The target was a bacterial protein containing a CENP-V/GFA domain. Its binding site combined residues from several strands with neighboring loops and a C-terminal stretch rich in proline and phenylalanine.

Target sequence: MALTGGCYCGNIRYEAGGDPVMRARCHCRECQYFTGGEGNDFIAMPEAAFKFTQGTPKGFTRQDLPNAATREFCPDCGTPILTRSSGLPGAIILKVGSLDDPAAFQGPQIILQTADAQPFHLVPEGVPAFERFPGR

The starting design was a helical minibinder of 74 residues: GHHHRPFDREAYRRRLRRMAEKHGLTPEQVREYDAAIARATRKEAIELFFDMAGFVPDLPAFLREFARFLDEQQ

Predicted structure:
Amino acid sequence: MALTGGCYCGNIRYEAGGDPVMRARCHCRECQYFTGGEGNDFIAMPEAAFKFTQGTPKGFTRQDLPNAATREFCPDCGTPILTRSSGLPGAIILKVGSLDDPAAFQGPQIILQTADAQPFHLVPEGVPAFERFPGR
Amino acid sequence: GHHHRPFDREAYRRRLRRMAEKHGLTPEQVREYDAAIARATRKEAIELFFDMAGFVPDLPAFLREFARFLDEQQ
């Protein structure tokens, strides 16, 4: 089943097909800037099965950092849509807040970067949580 | 709570070995990961899968298989 979504104003629409790669929550400071503070709930989805069906997002990449991720968002309303990272080739990091049905997220399988988490972020029991990115 | 399944180290060990072989790690790498996971905590076992992920040619396929395994262990 394909996931569908877009921005708040409706100018950008997408379809994300294929089998989901991973559901996660990231608390890094960069994610906090781009998600309004709760952290970044995302579904990594296969890039080959993803397409914008209406509109074109704007991208942002830090030019002063090596290997910086590209963050795509609606230029009209600011809704974050996805992140593209060289660290996860072949997948896009789809922002749960842009889904037509955010409940399809079901919750994270893993929680990342809790070292940056704010005191008001809850860390649910039973989900593996890591202060940094695991294995690196 | 919903679930706090005890850590099944042997399930993690079997899955790690199977995935390492499937994704083309060398026999020496497989032995090294197998030895490390034999005495790992749950968090350390998960870290080993992500460390191994740095050597696989098809990272999304590897992560998908691992994420499904994490769901099975819930």

Binder helix 3 lay against the target's C-terminal stretch, from Pro128 to Pro134, while helix 4 met target Asp19 through Arg23, the Leu88 loop and Gln109. All structures and binding effects described here were predicted by computation, and none was measured. Each step made one or more replacements in the best design so far, and the contact partners named for a binder residue always belong to the target.

The first step combined Lys43Phe, Phe50Ile, Pro60Leu and Ala67Glu. Lys43 had hydrogen-bonded to the Ala129 backbone and touched Phe130, and Phe50 had nestled among Met22, Ile110, Phe133 and Pro134. Pro60 had rested on Val21 and Gly90, and Ala67 had met Met22 and Gln109. The calculation strongly disfavored the set. It yielded no reliable binding arrangement, and no single replacement could be blamed.

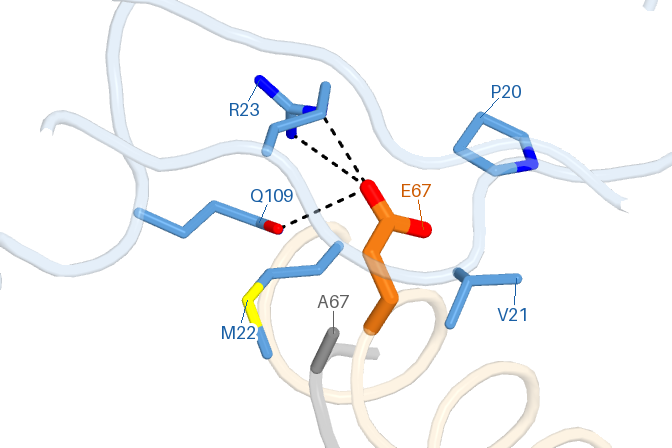
Ala67Glu is shown near target Met22 and Gln109, with the old side chain gray, the new one orange and target residues blue. Each close-up shows one of several predicted models, with close polar atoms joined by dashes; only those that persist from model to model count as bonds in the text.

Next came Leu59Tyr, at a helix 4 leucine that touched target Leu88. It was disfavored. The tyrosine contacted Leu88 and Pro89 and hydrogen-bonded to the Gly87 backbone, but binder Arg64 lost its bond to the Pro20 backbone, which may have outweighed the local gain.

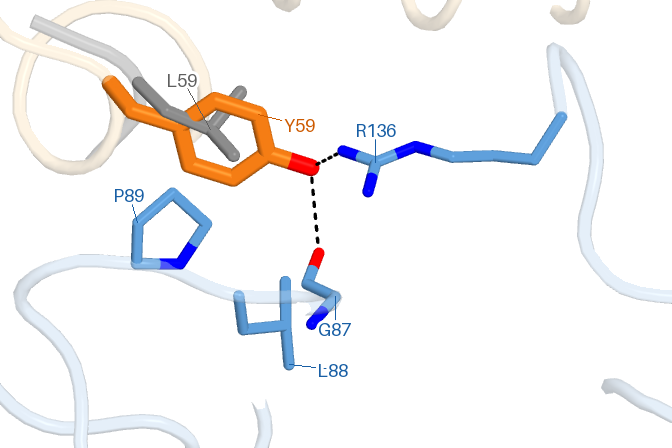
Leu59Tyr is shown with target Gly87, Leu88 and Pro89.

Glu47Gly removed a helix 3 side chain that lay against target Phe130 and Pro134. The calculation disfavored it and could not place the binder with confidence. Lost packing and glycine's tendency to loosen helices were both plausible causes.

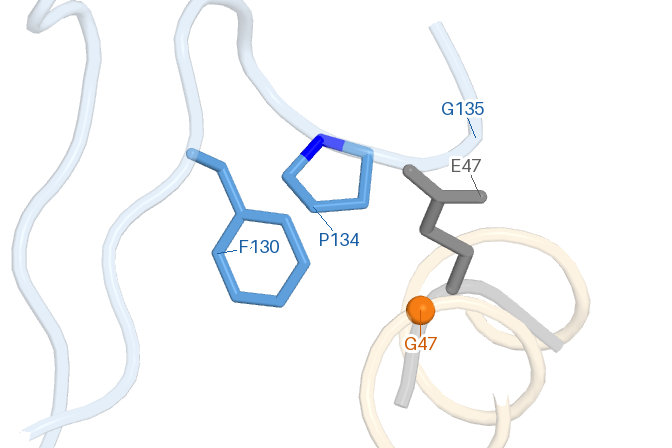
Glu47Gly is shown beside target Phe130 and Pro134.

Leu59Glu, Leu63Phe, Ala67Gly and Arg68Lys were made together in helix 4. Leu59 had touched target Leu88, Leu63 and Ala67 had touched Met22, and Arg68 had formed a salt bridge with Asp19. This combination was disfavored. Glu59 paired with Arg136, Phe63 reached Val21, Met22 and Leu88, and Lys68 kept the salt bridge. However, Gly67 no longer touched Met22 and binder Arg64 lost its bonds to the target backbone, possibly costing more than was gained.

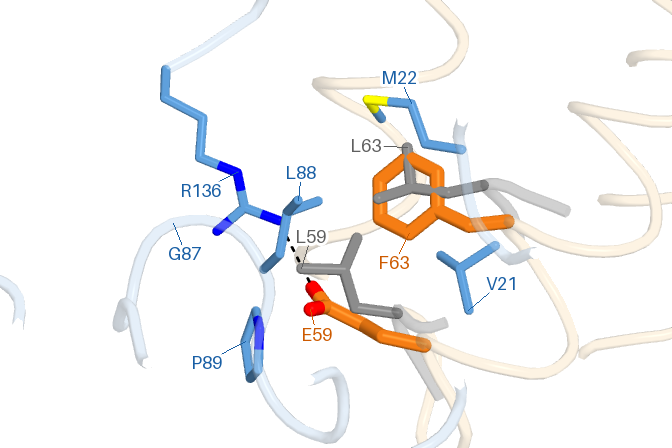
Leu63Phe and Leu59Glu are shown with target Val21, Met22, Leu88, Pro89 and Arg136.

The following step introduced His4Arg, Glu47Leu, Phe50Trp and Leu70Gln. His4 had only grazed target Glu125 and Gly126, as Leu70 had Gln109, whereas Glu47 and Phe50 had packed around Pro134. The result was strongly disfavored, with no dependable model of the complex. Tryptophan may have been too bulky, though its effect was not isolated.

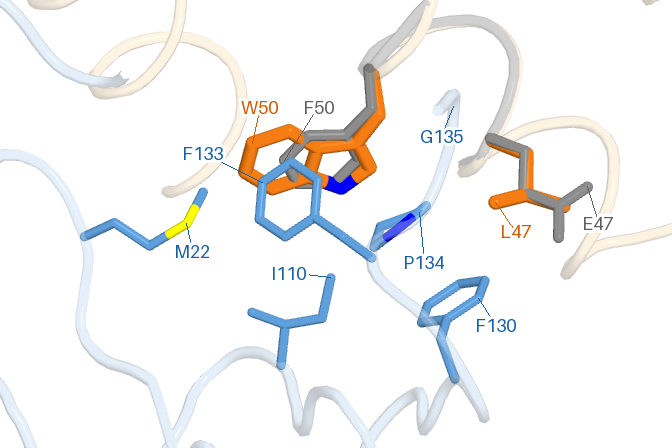
Phe50Trp and Glu47Leu are laid onto the earlier design's pose, near target Met22, Phe130, Phe133 and Pro134.

Arg68Val exchanged the helix 4 arginine paired with target Asp19 for a short, branched residue. The calculation disfavored it, leaving the binder's position uncertain. Valine cannot form that salt bridge and also suits helices poorly, so either property could have mattered.

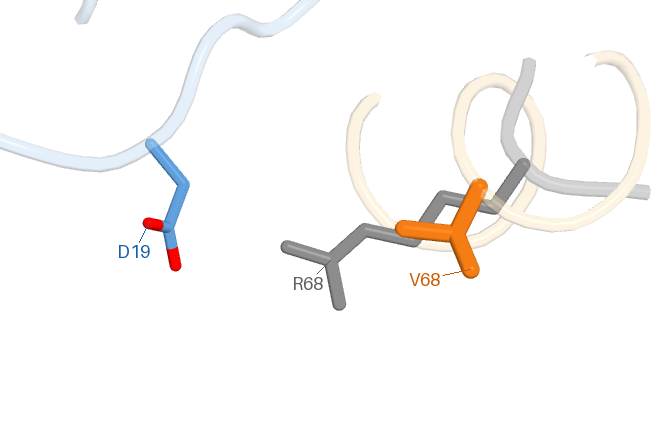
Arg68Val is shown with target Asp19.

Ala67Ser added a hydroxyl where alanine touched target Met22 and bonded through its backbone to Gln109. It was neither favored nor disfavored. Serine made another hydrogen bond to Gln109, but the Met22 contact disappeared, as did binder Arg64's bonds to the target backbone, suggesting an even trade.

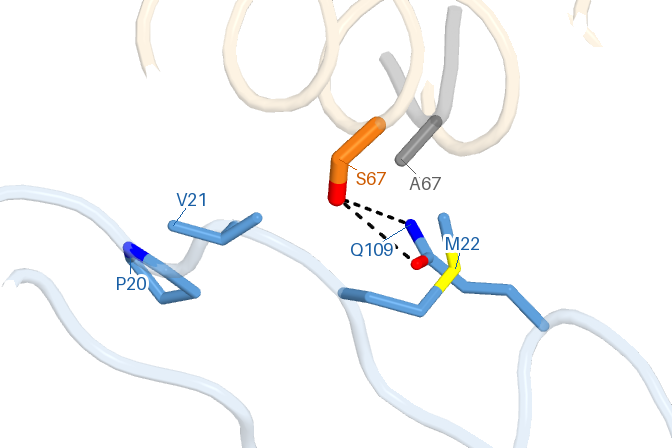
Ala67Ser is shown near target Met22 and Gln109.

Glu47Leu was then made alone, at the glutamate lying on target Phe130 and Pro134. It came out disfavored. Leucine kept both partners, but binder Phe50 lost touch with Pro134, so the branched side chain may have disturbed its neighbor.

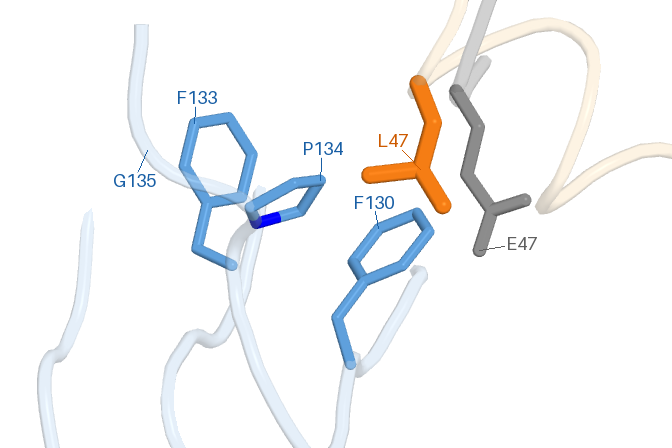
Glu47Leu is shown against target Phe130, Phe133 and Pro134.

Phe50Gln put a polar amide in place of the ring held among target Met22, Ile110, Phe133 and Pro134. The calculation disfavored this by a wide margin and found no trustworthy pose. The interface probably depended on filling that nonpolar pocket.

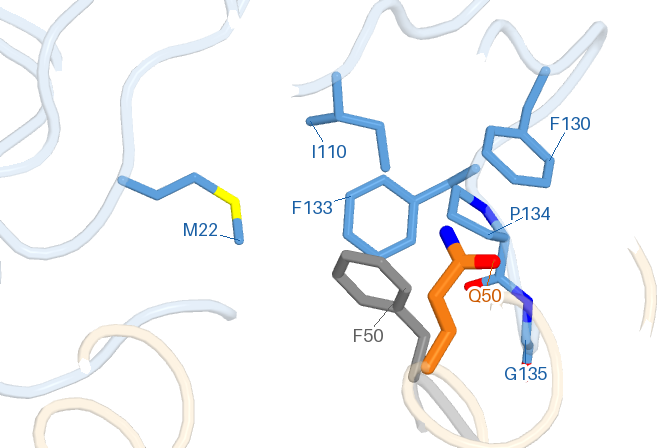
Phe50Gln is laid onto the earlier design's pose, among target Met22, Ile110, Phe133 and Pro134.

Ala67Met lengthened the small side chain beside target Met22 and Gln109. It was favored, and the variant displaced the starting sequence as the best design so far. Methionine packed against both residues and kept the backbone bond to Gln109, although binder Phe50 lost contact with Met22. The flexible, nonpolar chain likely filled space that alanine had left open.

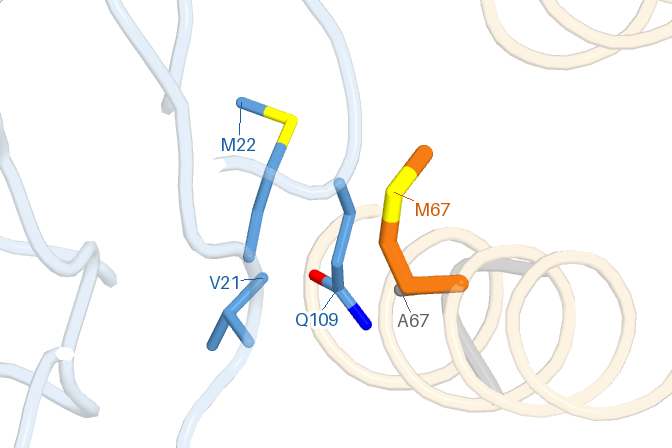
Ala67Met is shown with target Val21, Met22 and Gln109.

With Met67 in place, the next step made Phe50Tyr, Leu59Glu, Leu63Phe and Gln74Phe. Phe50 had contacted target Ile110, Phe133 and Pro134, Leu59 had met Leu88, Leu63 had met Val21, and Gln74 had brushed Gly126 and Pro128. The calculation disfavored the group. Glu59 paired with Arg136, Phe63 lay on Met22 and Leu88, and Phe74 on Pro128. Meanwhile, Tyr50 lacked the Ile110 contact, binder Met67 lost its bond to Gln109, and binder Asp71 lost its salt bridge to Arg23. Any of these losses could have contributed.

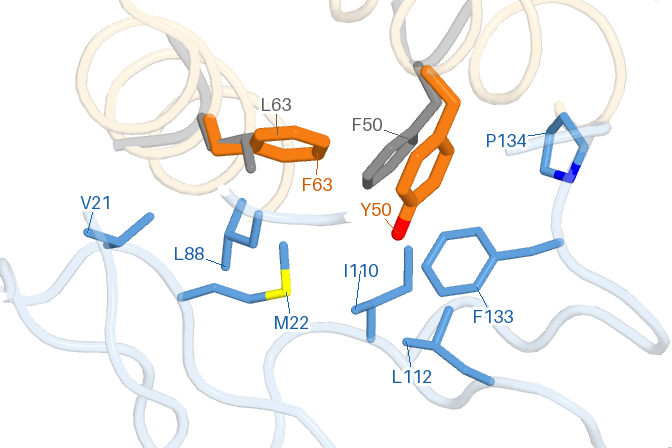
Phe50Tyr and Leu63Phe are shown with target Met22, Leu88, Ile110 and Phe133.

Glu47Met, Arg68Ile, Leu70Phe and Asp71Glu followed. Glu47 had rested on target Phe130 and Pro134, Arg68 had paired with Asp19, Leu70 had skimmed Gln109, and Asp71 had bonded to Arg23 and Gln109. The calculation was essentially indifferent, and the set was not kept. Met47 added Phe133, Phe70 packed against Gln109 and Pro128, and Glu71 preserved the aspartate's contacts. Ile68 had no lasting partner, but binder Arg64 took over the Asp19 salt bridge, perhaps compensating.

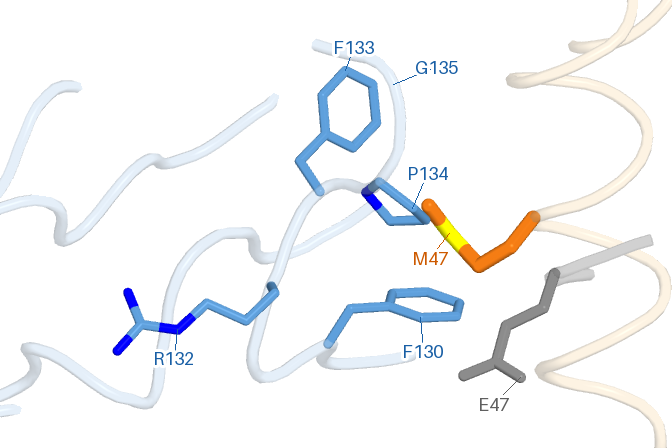
Glu47Met is shown beside target Phe130, Phe133 and Pro134.

Pro60Leu, on its own this time, changed the helix 4 proline resting on target Val21 and Gly90. The calculation favored it, and it was carried forward. Leucine kept those partners and reached Ala91, while binder Phe50 and Leu63 regained Met22 and binder Gln74 met Pro128. A larger nonpolar side chain with a more regular helical backbone may have seated the binder better.

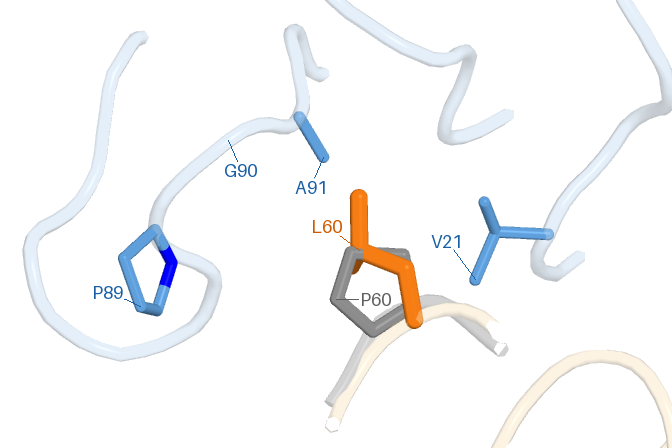
Pro60Leu is shown with target Val21, Gly90 and Ala91.

Gly54Asp placed a charge at a helix 3 position that had no persistent target contact. The outcome was about unchanged, and the replacement was left out. Aspartate only grazed Gly135, apparently too little to matter.

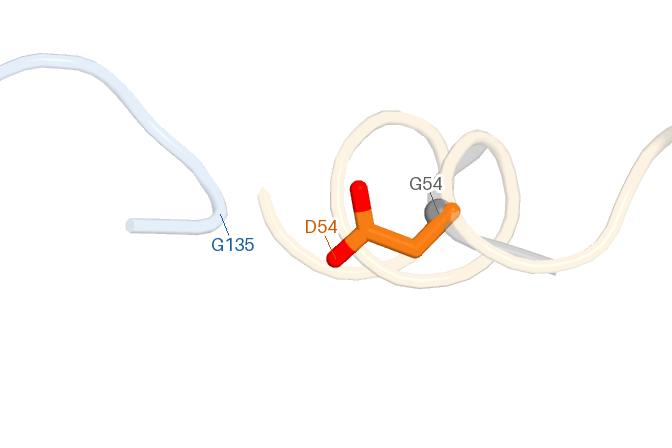
Gly54Asp is shown near target Gly135.

Another step combined Arg15Ala, Asp51Glu, Gly54Asp and Leu59Tyr. Arg15, in helix 1, and Gly54 had lacked stable partners, Asp51 had brushed target Gly135, and Leu59 now lay on Pro89. The combination was favored and became the best design so far. Asp54 formed a salt bridge with Arg136, and Tyr59 packed against Leu88 and Pro89 while hydrogen-bonding to their backbone. Ala15 and Glu51 added no contacts. Elsewhere, binder Leu63 lost Met22, and binder Arg64 traded its Asp19 backbone bond for packing against Pro20. Neither Gly54Asp nor Leu59Tyr had helped alone, so they may have needed each other or the changed surroundings, and no one replacement could be credited.

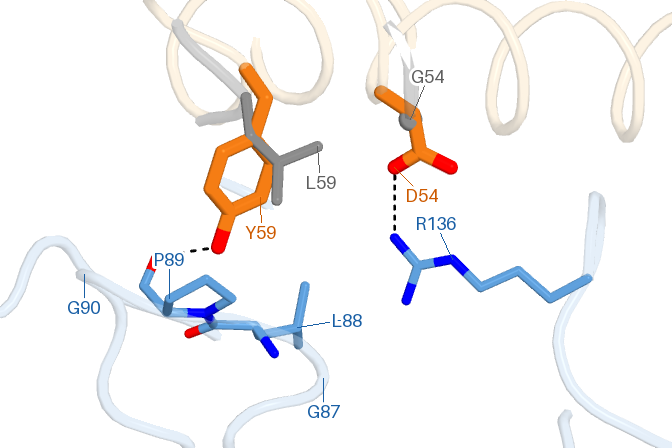
Leu59Tyr and Gly54Asp are shown with target Leu88, Pro89 and Arg136.

Phe55Leu altered a helix 3 residue with no sustained target contact. The calculation showed no clear preference, so phenylalanine stayed. Leucine did not engage the target either, which probably explained the result, although binder Leu63 picked up Val21.

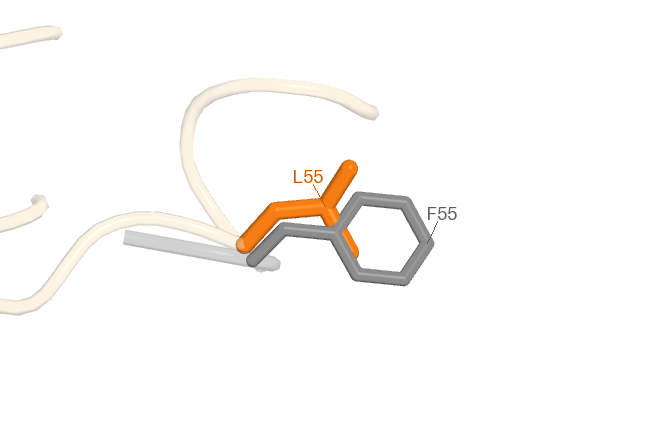
Phe55Leu is shown with no target residue close enough to draw.

The best design overall carried Arg15Ala, Asp51Glu, Gly54Asp, Leu59Tyr, Pro60Leu and Ala67Met. It was strongly favored over the start, and its interface was predicted with confidence.

Final sequence: GHHHRPFDREAYRRALRRMAEKHGLTPEQVREYDAAIARATRKEAIELFFEMADFVPDYLAFLREFMRFLDEQQ

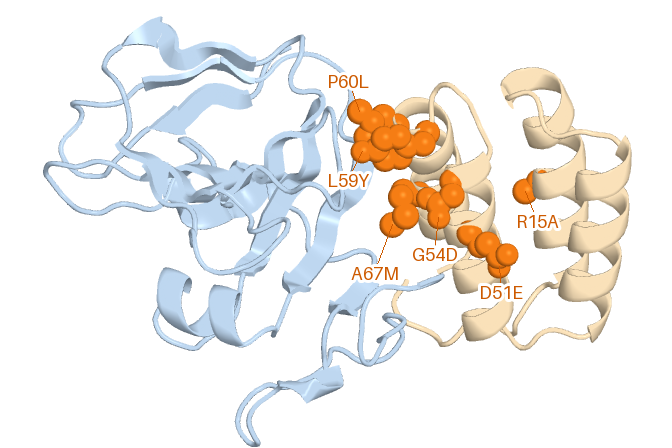
The whole final complex is shown with the target pale blue, the binder pale orange and the side chains that differ from the start as orange spheres.

Taken together, the predictions favored a nonpolar center with polar contacts around it. On the binder, that meant phenylalanine at position 50 for the pocket of target Met22, Ile110, Phe133 and Pro134, methionine at 67 against Met22, Gln109 and Ile110, and leucine at 60 over Val21 and Gly90. Binder Lys43, Ile46 and Glu47 covered target Phe130, Arg64 lay along Asp19 to Val21, and an acidic residue at 71 engaged Arg23 and Gln109. Asp54 facing target Arg136 and Tyr59 on the Leu88 loop were favored only within a combination.

The calculations argued most strongly against glutamine at binder position 50, and also against glycine or leucine at 47 and valine at 68. Other substitutes for Phe50, along with Glu59 and Phe63, appeared only in disfavored groups and remained suspect. New hydrogen bonds or salt bridges did not by themselves ensure better predicted binding, whereas both single replacements that were favored enlarged the nonpolar contact beside target Val21 and Met22.